Our target is an M10 family metallopeptidase C-terminal domain-containing protein from an unclassified Arsenophonus, possibly just one domain of it. Its site is mostly loops, mixing aromatic and charged side chains.

The target's sequence: MRTGPVERNIFVYLSFEDSKSSAPDRIMDFQTGEDKIDLSCLNKILYDNYSGQHILNFVNDFDRKPGEMKIIYDPVSHWSRLLINTNNDDISDFAIDIYGYVNKFTDFILNQ

Our starting minibinder, 85 residues long: DLELLLFLLENAGSREAREIFYMYFDEFMDYMQEKSEELRKAAQAFLDRIRGKSVEEVIRLFIEFVKEHPGVWEEFLREYERRRQ

In silico complex, binder last:
Amino acid sequence: MRTGPVERNIFVYLSFEDSKSSAPDRIMDFQTGEDKIDLSCLNKILYDNYSGQHILNFVNDFDRKPGEMKIIYDPVSHWSRLLINTNNDDISDFAIDIYGYVNKFTDFILNQ
Amino acid sequence: DLELLLFLLENAGSREAREIFYMYFDEFMDYMQEKSEELRKAAQAFLDRIRGKSVEEVIRLFIEFVKEHPGVWEEFLREYERRRQ
Repeated sequence: MRTGPVERNIFVYLSFEDSKSSAPDRIMDFQTGEDKIDLSCLNKILYDNYSGQHILNFVNDFDRKPGEMKIIYDPVSHWSRLLINTNNDDISDFAIDIYGYVNKFTDFILNQ
Repeated sequence: DLELLLFLLENAGSREAREIFYMYFDEFMDYMQEKSEELRKAAQAFLDRIRGKSVEEVIRLFIEFVKEHPGVWEEFLREYERRRQ
């Protein structure tokens, strides 16, 4: 059991080009409840690109709307994958591979 | 029964305990939001209340939240355990 101070990291993404699904960025040791993934700049880009019509939001299934997000966690490998759809199809074009569990309600910064 | 949550609180410095807590937390928040409009509103208010708090504080607040909704946590745990078997 770990008893020392827990480091808190904020992983910041500034552009959808920072972690394309064809070559996703990898976060090697994510501490749920302590670390954050900051997507606020991406949310602003999406908002601006679609004239305020679309923002980042978690969904159970993709429905061809820009801004839809999912997290898939594999308890066997202990890897999570964040997927974001940035256009009007069901194919995610932004992805992050994350070692560890990621909680969708509190581990993200979506607004500044 | 709150024994699981109390155990997780005592071990909140552990990565494993934090992950286990948040797996249950995420599922329970979804469960409440799907169960009824009253519970959906309660879950949203709770999510607002915990913003910016440490994991230890979140677990403490969650234990009190579960107590405020008797029977809901127990029903959820029965369904959660069934799906895992």

Every structure and outcome here comes from comparing computed predictions, with nothing measured. The binder leans mainly on its second helix, reaching from target D29 past Y101 to F105. Swaps are always in the binder, and the partners they touch are always the target's. We compare each mutant with the current lead, initially the starting design.

We begin on helix 2 with F25→L and D26→G. F25 grazes target F105, while D26 hydrogen-bonds to Y101 and rests against Y101, N103 and F105. The pair is expected to help, and becomes the current lead. Both new residues make little contact, but binder Y22 gains T106 and a backbone hydrogen bond to N103, and binder Q33 reaches F105. Smaller side chains may let the helix settle differently.

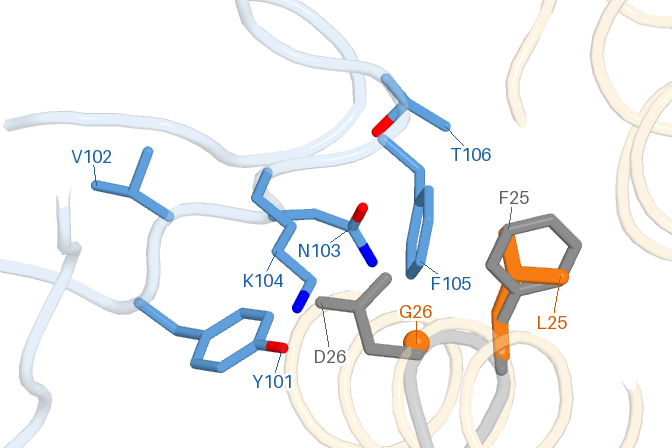
F25→L and D26→G near target Y101, N103 and F105, with old side chains gray, new ones orange and target residues blue. Here and below, any dashes link polar atoms that lie close in one sampled model; only those that persist from model to model count as bonds in the text.

Next come R15→S and L25→Q. R15 forms a salt bridge with target D29 and hydrogen-bonds to the F30 and Y99 backbones; L25 brushes T106. These swaps are expected to hurt. Glutamine bonds to N103, but serine holds nothing steadily, probably being too short to replace arginine.

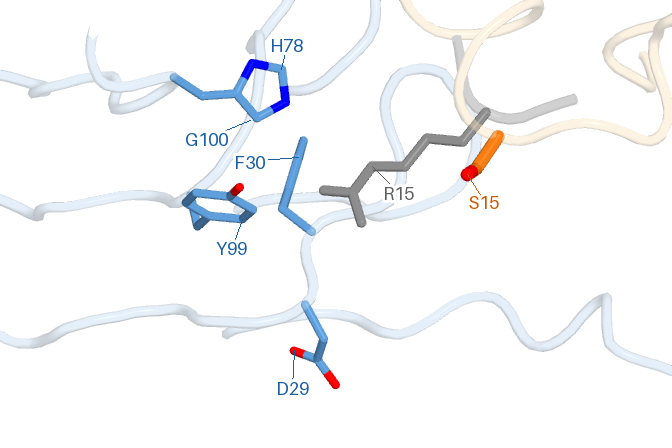
R15→S beside target D29, F30 and Y99.

Now take E19→W with G26→F. E19 lies against target T32, H78 and Y101, hydrogen-bonding to H78 and the Y101 backbone; G26 skims N103 and F105. We expect this to hurt badly. The binder cannot be placed confidently, perhaps because two large rings crowd the interface.

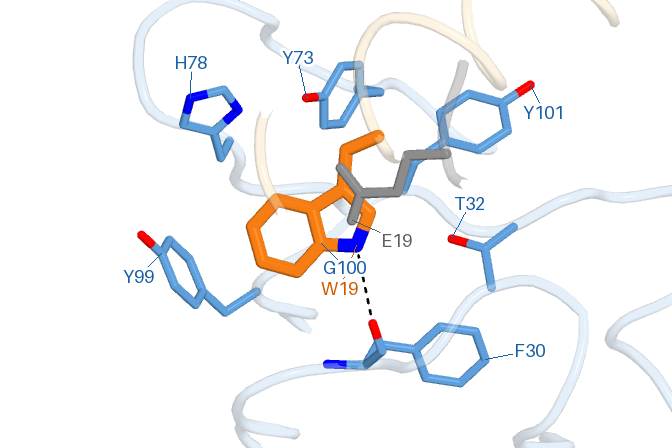
E19→W among target T32, H78 and Y101.

What about Y22→V and D30→L? Y22 spreads over target T32, G33, Y101, N103 and T106, while D30 pairs with K104 and touches F105. The mutant is expected to hurt greatly. No reliable arrangement emerges, and losing either the broad ring or the salt bridge could be responsible.

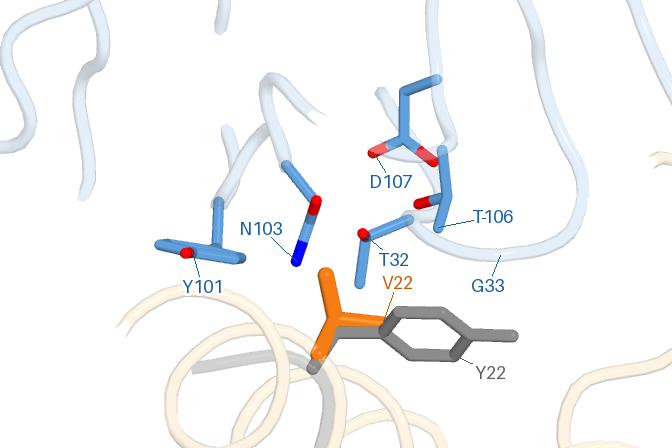
Y22→V, laid onto the earlier pose, near target T32, Y101 and N103.

E19→D shortens the residue bonded to target H78, and M23→F replaces a methionine lying against Y73 and Y101. Together they are expected to hurt severely. Aspartate loses both hydrogen bonds, plausibly for lack of reach, and phenylalanine keeps only Y101.

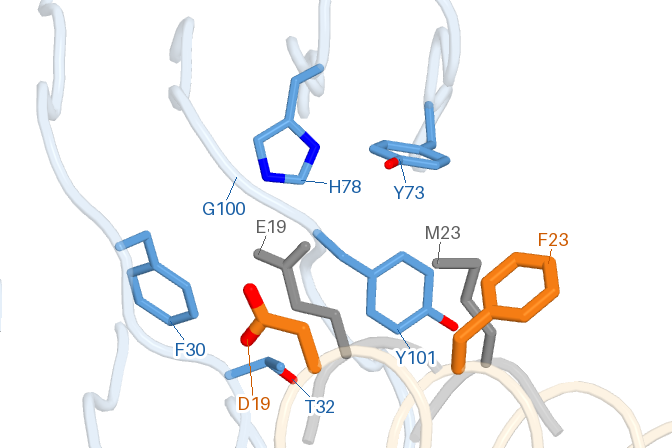
E19→D and M23→F beside target Y73, H78 and Y101.

Consider E19→V, again opposite target H78, with V55→N, where helix 4 meets G33 and E34. We expect little difference, and the current lead stays. Valine makes only glancing contacts, while asparagine keeps G33 and hydrogen-bonds to E34. That new bond may offset the loss of glutamate's.

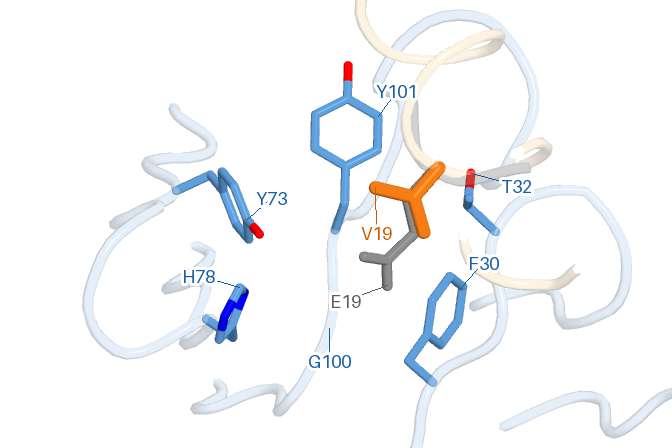
E19→V near target T32, H78 and Y101.

With R18→A and D30→E, we alter the partners of target Q31 and of K104 and F105, respectively. This is expected to hurt. Alanine loses the Q31 hydrogen bond, and glutamate keeps the salt bridge but leaves F105. Either loss could matter.

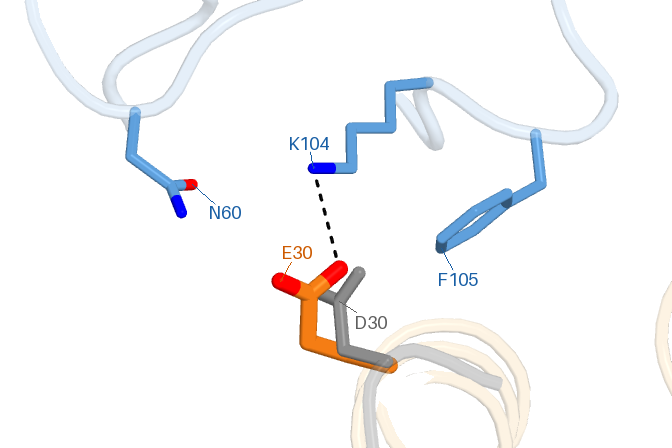
D30→E beside target K104 and F105.

R15→K changes the partner of target D29, and L47→I changes a helix 3 contact with F105. The combination is expected to hurt. Isoleucine still meets F105, and lysine keeps the salt bridge and touches Q31, but both backbone hydrogen bonds disappear. Arginine's branched tip probably serves several partners more easily.

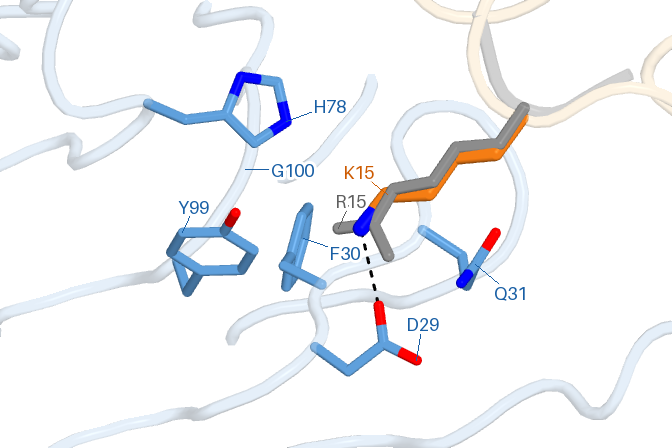
R15→K near target D29, F30 and Y99.

Then we have Y22→E and L25→A, replacing the ring spanning target T32 to T106 and a light touch on T106. Expect these to hurt a great deal. The complex is no longer predicted with confidence; a small charged group probably cannot cover the surface that tyrosine does.

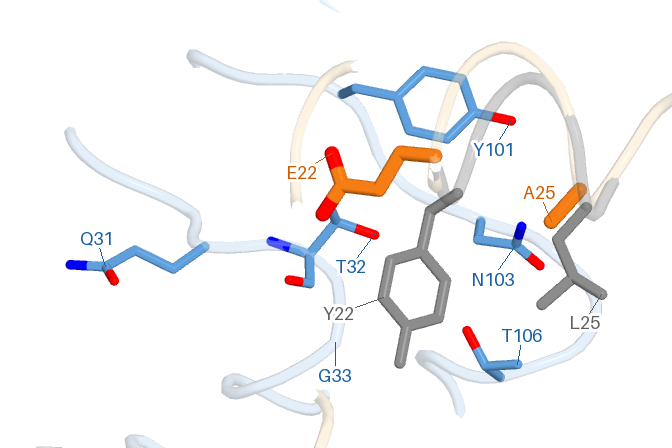
Y22→E and L25→A, overlaid on the earlier pose, near target T32, N103 and T106.

In E19→Q with M29→R, the outgoing residues bond to target H78 and lean on F105, respectively. This mutant is expected to hurt sharply. With no trustworthy placement, we can only suspect the lost negative charge, or a positive one arriving near target K104.

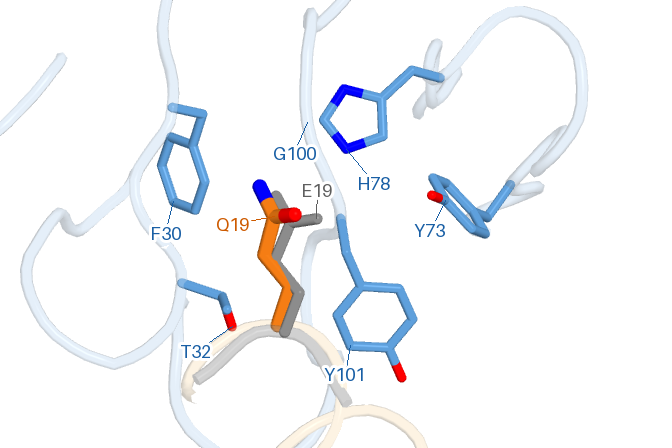
E19→Q, superimposed on the earlier pose, beside target H78 and Y101.

Now pair R15→K with R18→E, changing the arginines that hold target D29 and Q31. The swaps are expected to hurt considerably. The binder's position becomes uncertain, possibly because the new glutamate repels nearby target E34.

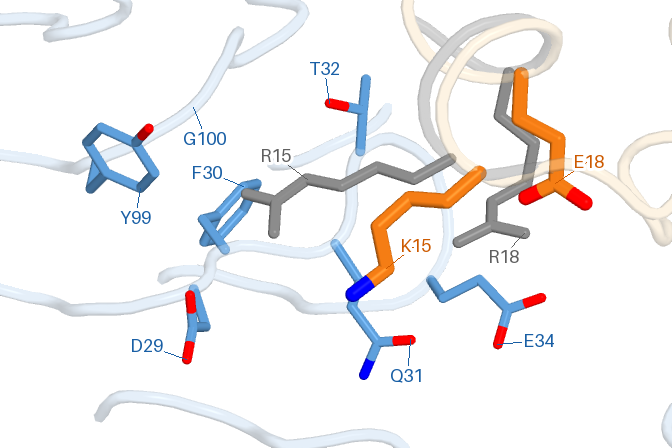
R15→K and R18→E near target D29, Q31 and E34.

E19→R and M23→E revisit the residues covering target H78, Y73 and Y101. They are expected to hurt heavily. Arginine merely skims Q31 and T32, and the new glutamate keeps Y101 but loses Y73. Lost hydrogen bonds and a charge against aromatic rings are both plausible causes.

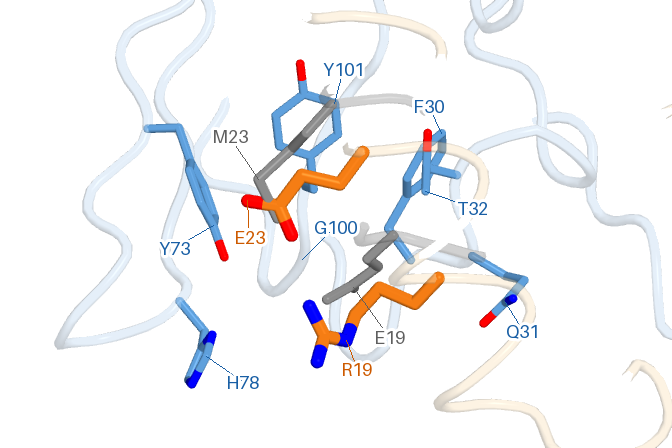
E19→R and M23→E among target T32, Y73, H78 and Y101.

Suppose we make R18→H and Q33→W, at the contacts with target Q31 and F105. We expect that to hurt. Histidine trades Q31 for E34 and the T32 backbone, while tryptophan stays on F105. Binder R15 also loses its bonds to the target backbone, which may explain the cost.

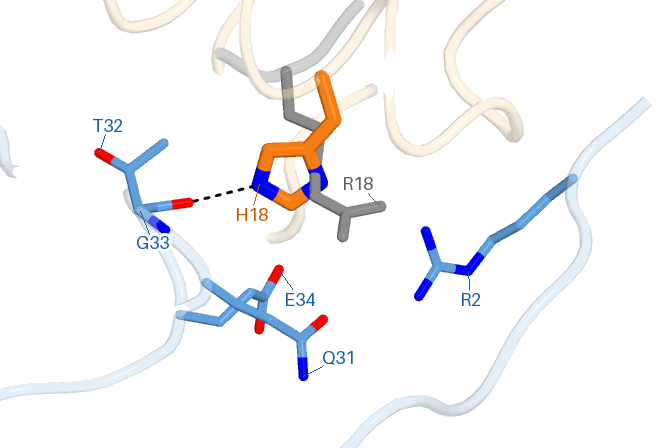
R18→H beside target Q31, T32 and E34.

Here R15→K and R18→K put lysines in place of the partners of target D29 and Q31. The expected effect is about neutral, so the current lead stands. K15 retains D29 without the backbone bonds, while K18 keeps Q31 and adds a salt bridge to E34, perhaps compensating.

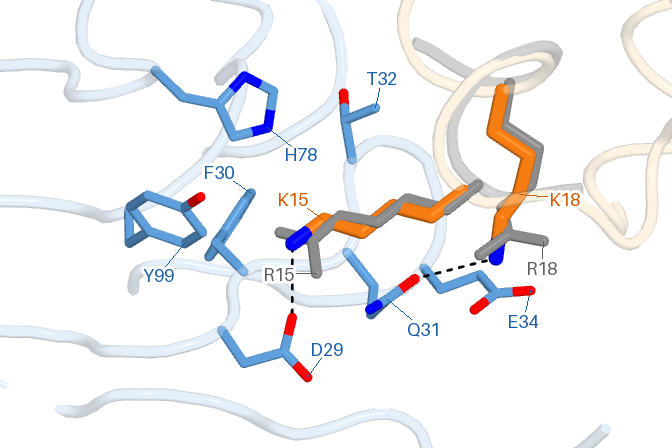
R15→K and R18→K near target D29, Q31 and E34.

R15→K, opposite target D29, also comes with I50→M, at a helix 3 residue that scarcely reaches T106. This pairing is expected to hurt substantially. Lysine again keeps the salt bridge without the backbone bonds, methionine settles against T106, and binder V55 loses G33. These contacts do not readily explain so large a drop.

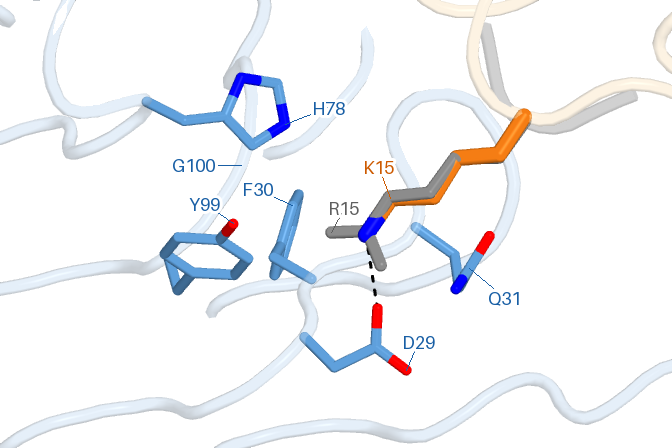
R15→K beside target D29, Q31 and Y99.

Turn to L4→V and Q33→L. L4, on helix 1, has no lasting target contact, and Q33 rests on F105. The swaps are expected to help, and both join the current lead. The partners stay the same. Leucine may suit the nonpolar ring better, although an indirect contribution from valine cannot be excluded.

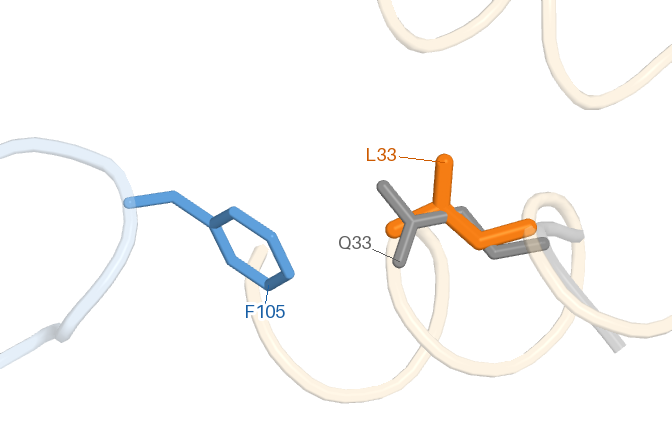
Q33→L next to target F105.

On that background, E19→T and V55→R replace the partners of target H78 and of G33 and E34. These are expected to hurt. Threonine touches only Y101, and arginine leaves G33 while forming a salt bridge with E34. That bridge apparently cannot make up for the lost contacts.

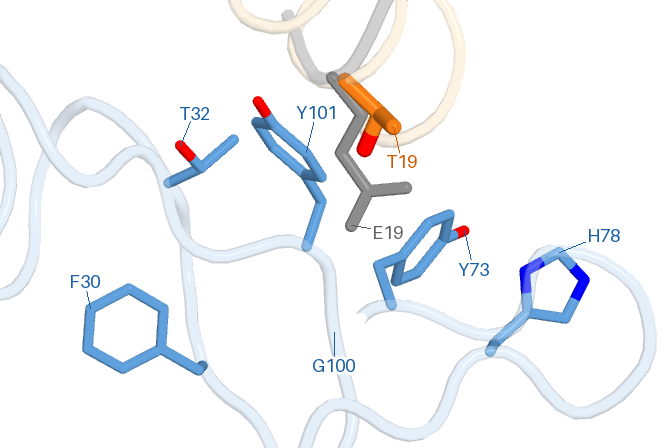
E19→T near target T32, H78 and Y101.

M23→L changes the contact with target Y73 and Y101, while S54→G alters a loop residue brushing R8. The expectation is that they hurt. Leucine keeps both rings, but glycine has no steady partner, and binder V55 loses G33 and E34. A looser loop may be unsettling helix 4.

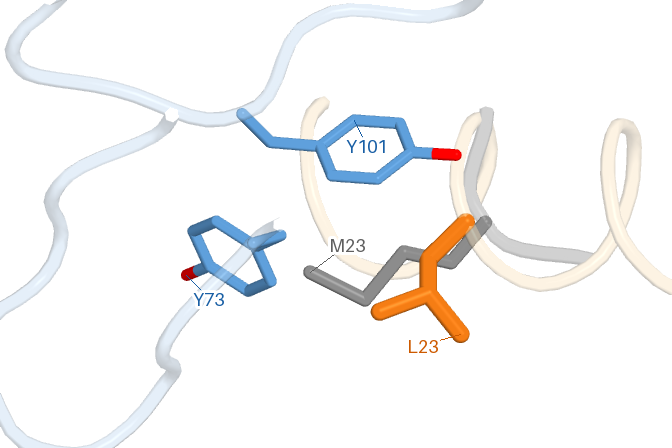
M23→L beside target Y73 and Y101.

Our best design therefore carries L4→V, F25→L, D26→G and Q33→L. It is predicted to be far better than the start, with a confident interface.

Its sequence: DLEVLLFLLENAGSREAREIFYMYLGEFMDYMLEKSEELRKAAQAFLDRIRGKSVEEVIRLFIEFVKEHPGVWEEFLREYERRRQ

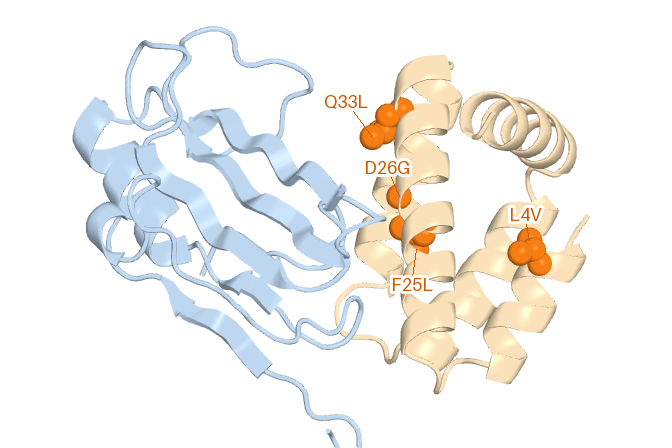
The final complex, with the target pale blue, the binder pale orange and changed side chains as orange spheres.

So what does this target want? The predictions favor a helix with arginine at 15, for target D29 and the nearby backbone, and a positive hydrogen-bond donor at 18, for Q31. They favor glutamate at 19 reaching H78, tyrosine at 22 spanning the loops, and methionine at 23 against Y73 and Y101.

Around target F105, they favor nonpolar binder residues M29, L33 and L47, with binder D30 pairing with K104. Leucine at 25 and glycine at 26 do well together, and binder V55 covers target G33 and E34.

They discourage negative charge at binder positions 18, 22 and 23, large rings at 19 and 26, and giving up the hydrogen bonds at 15 or 19 without compensation. Because every mutant carries two swaps, each preference for a single position remains an inference.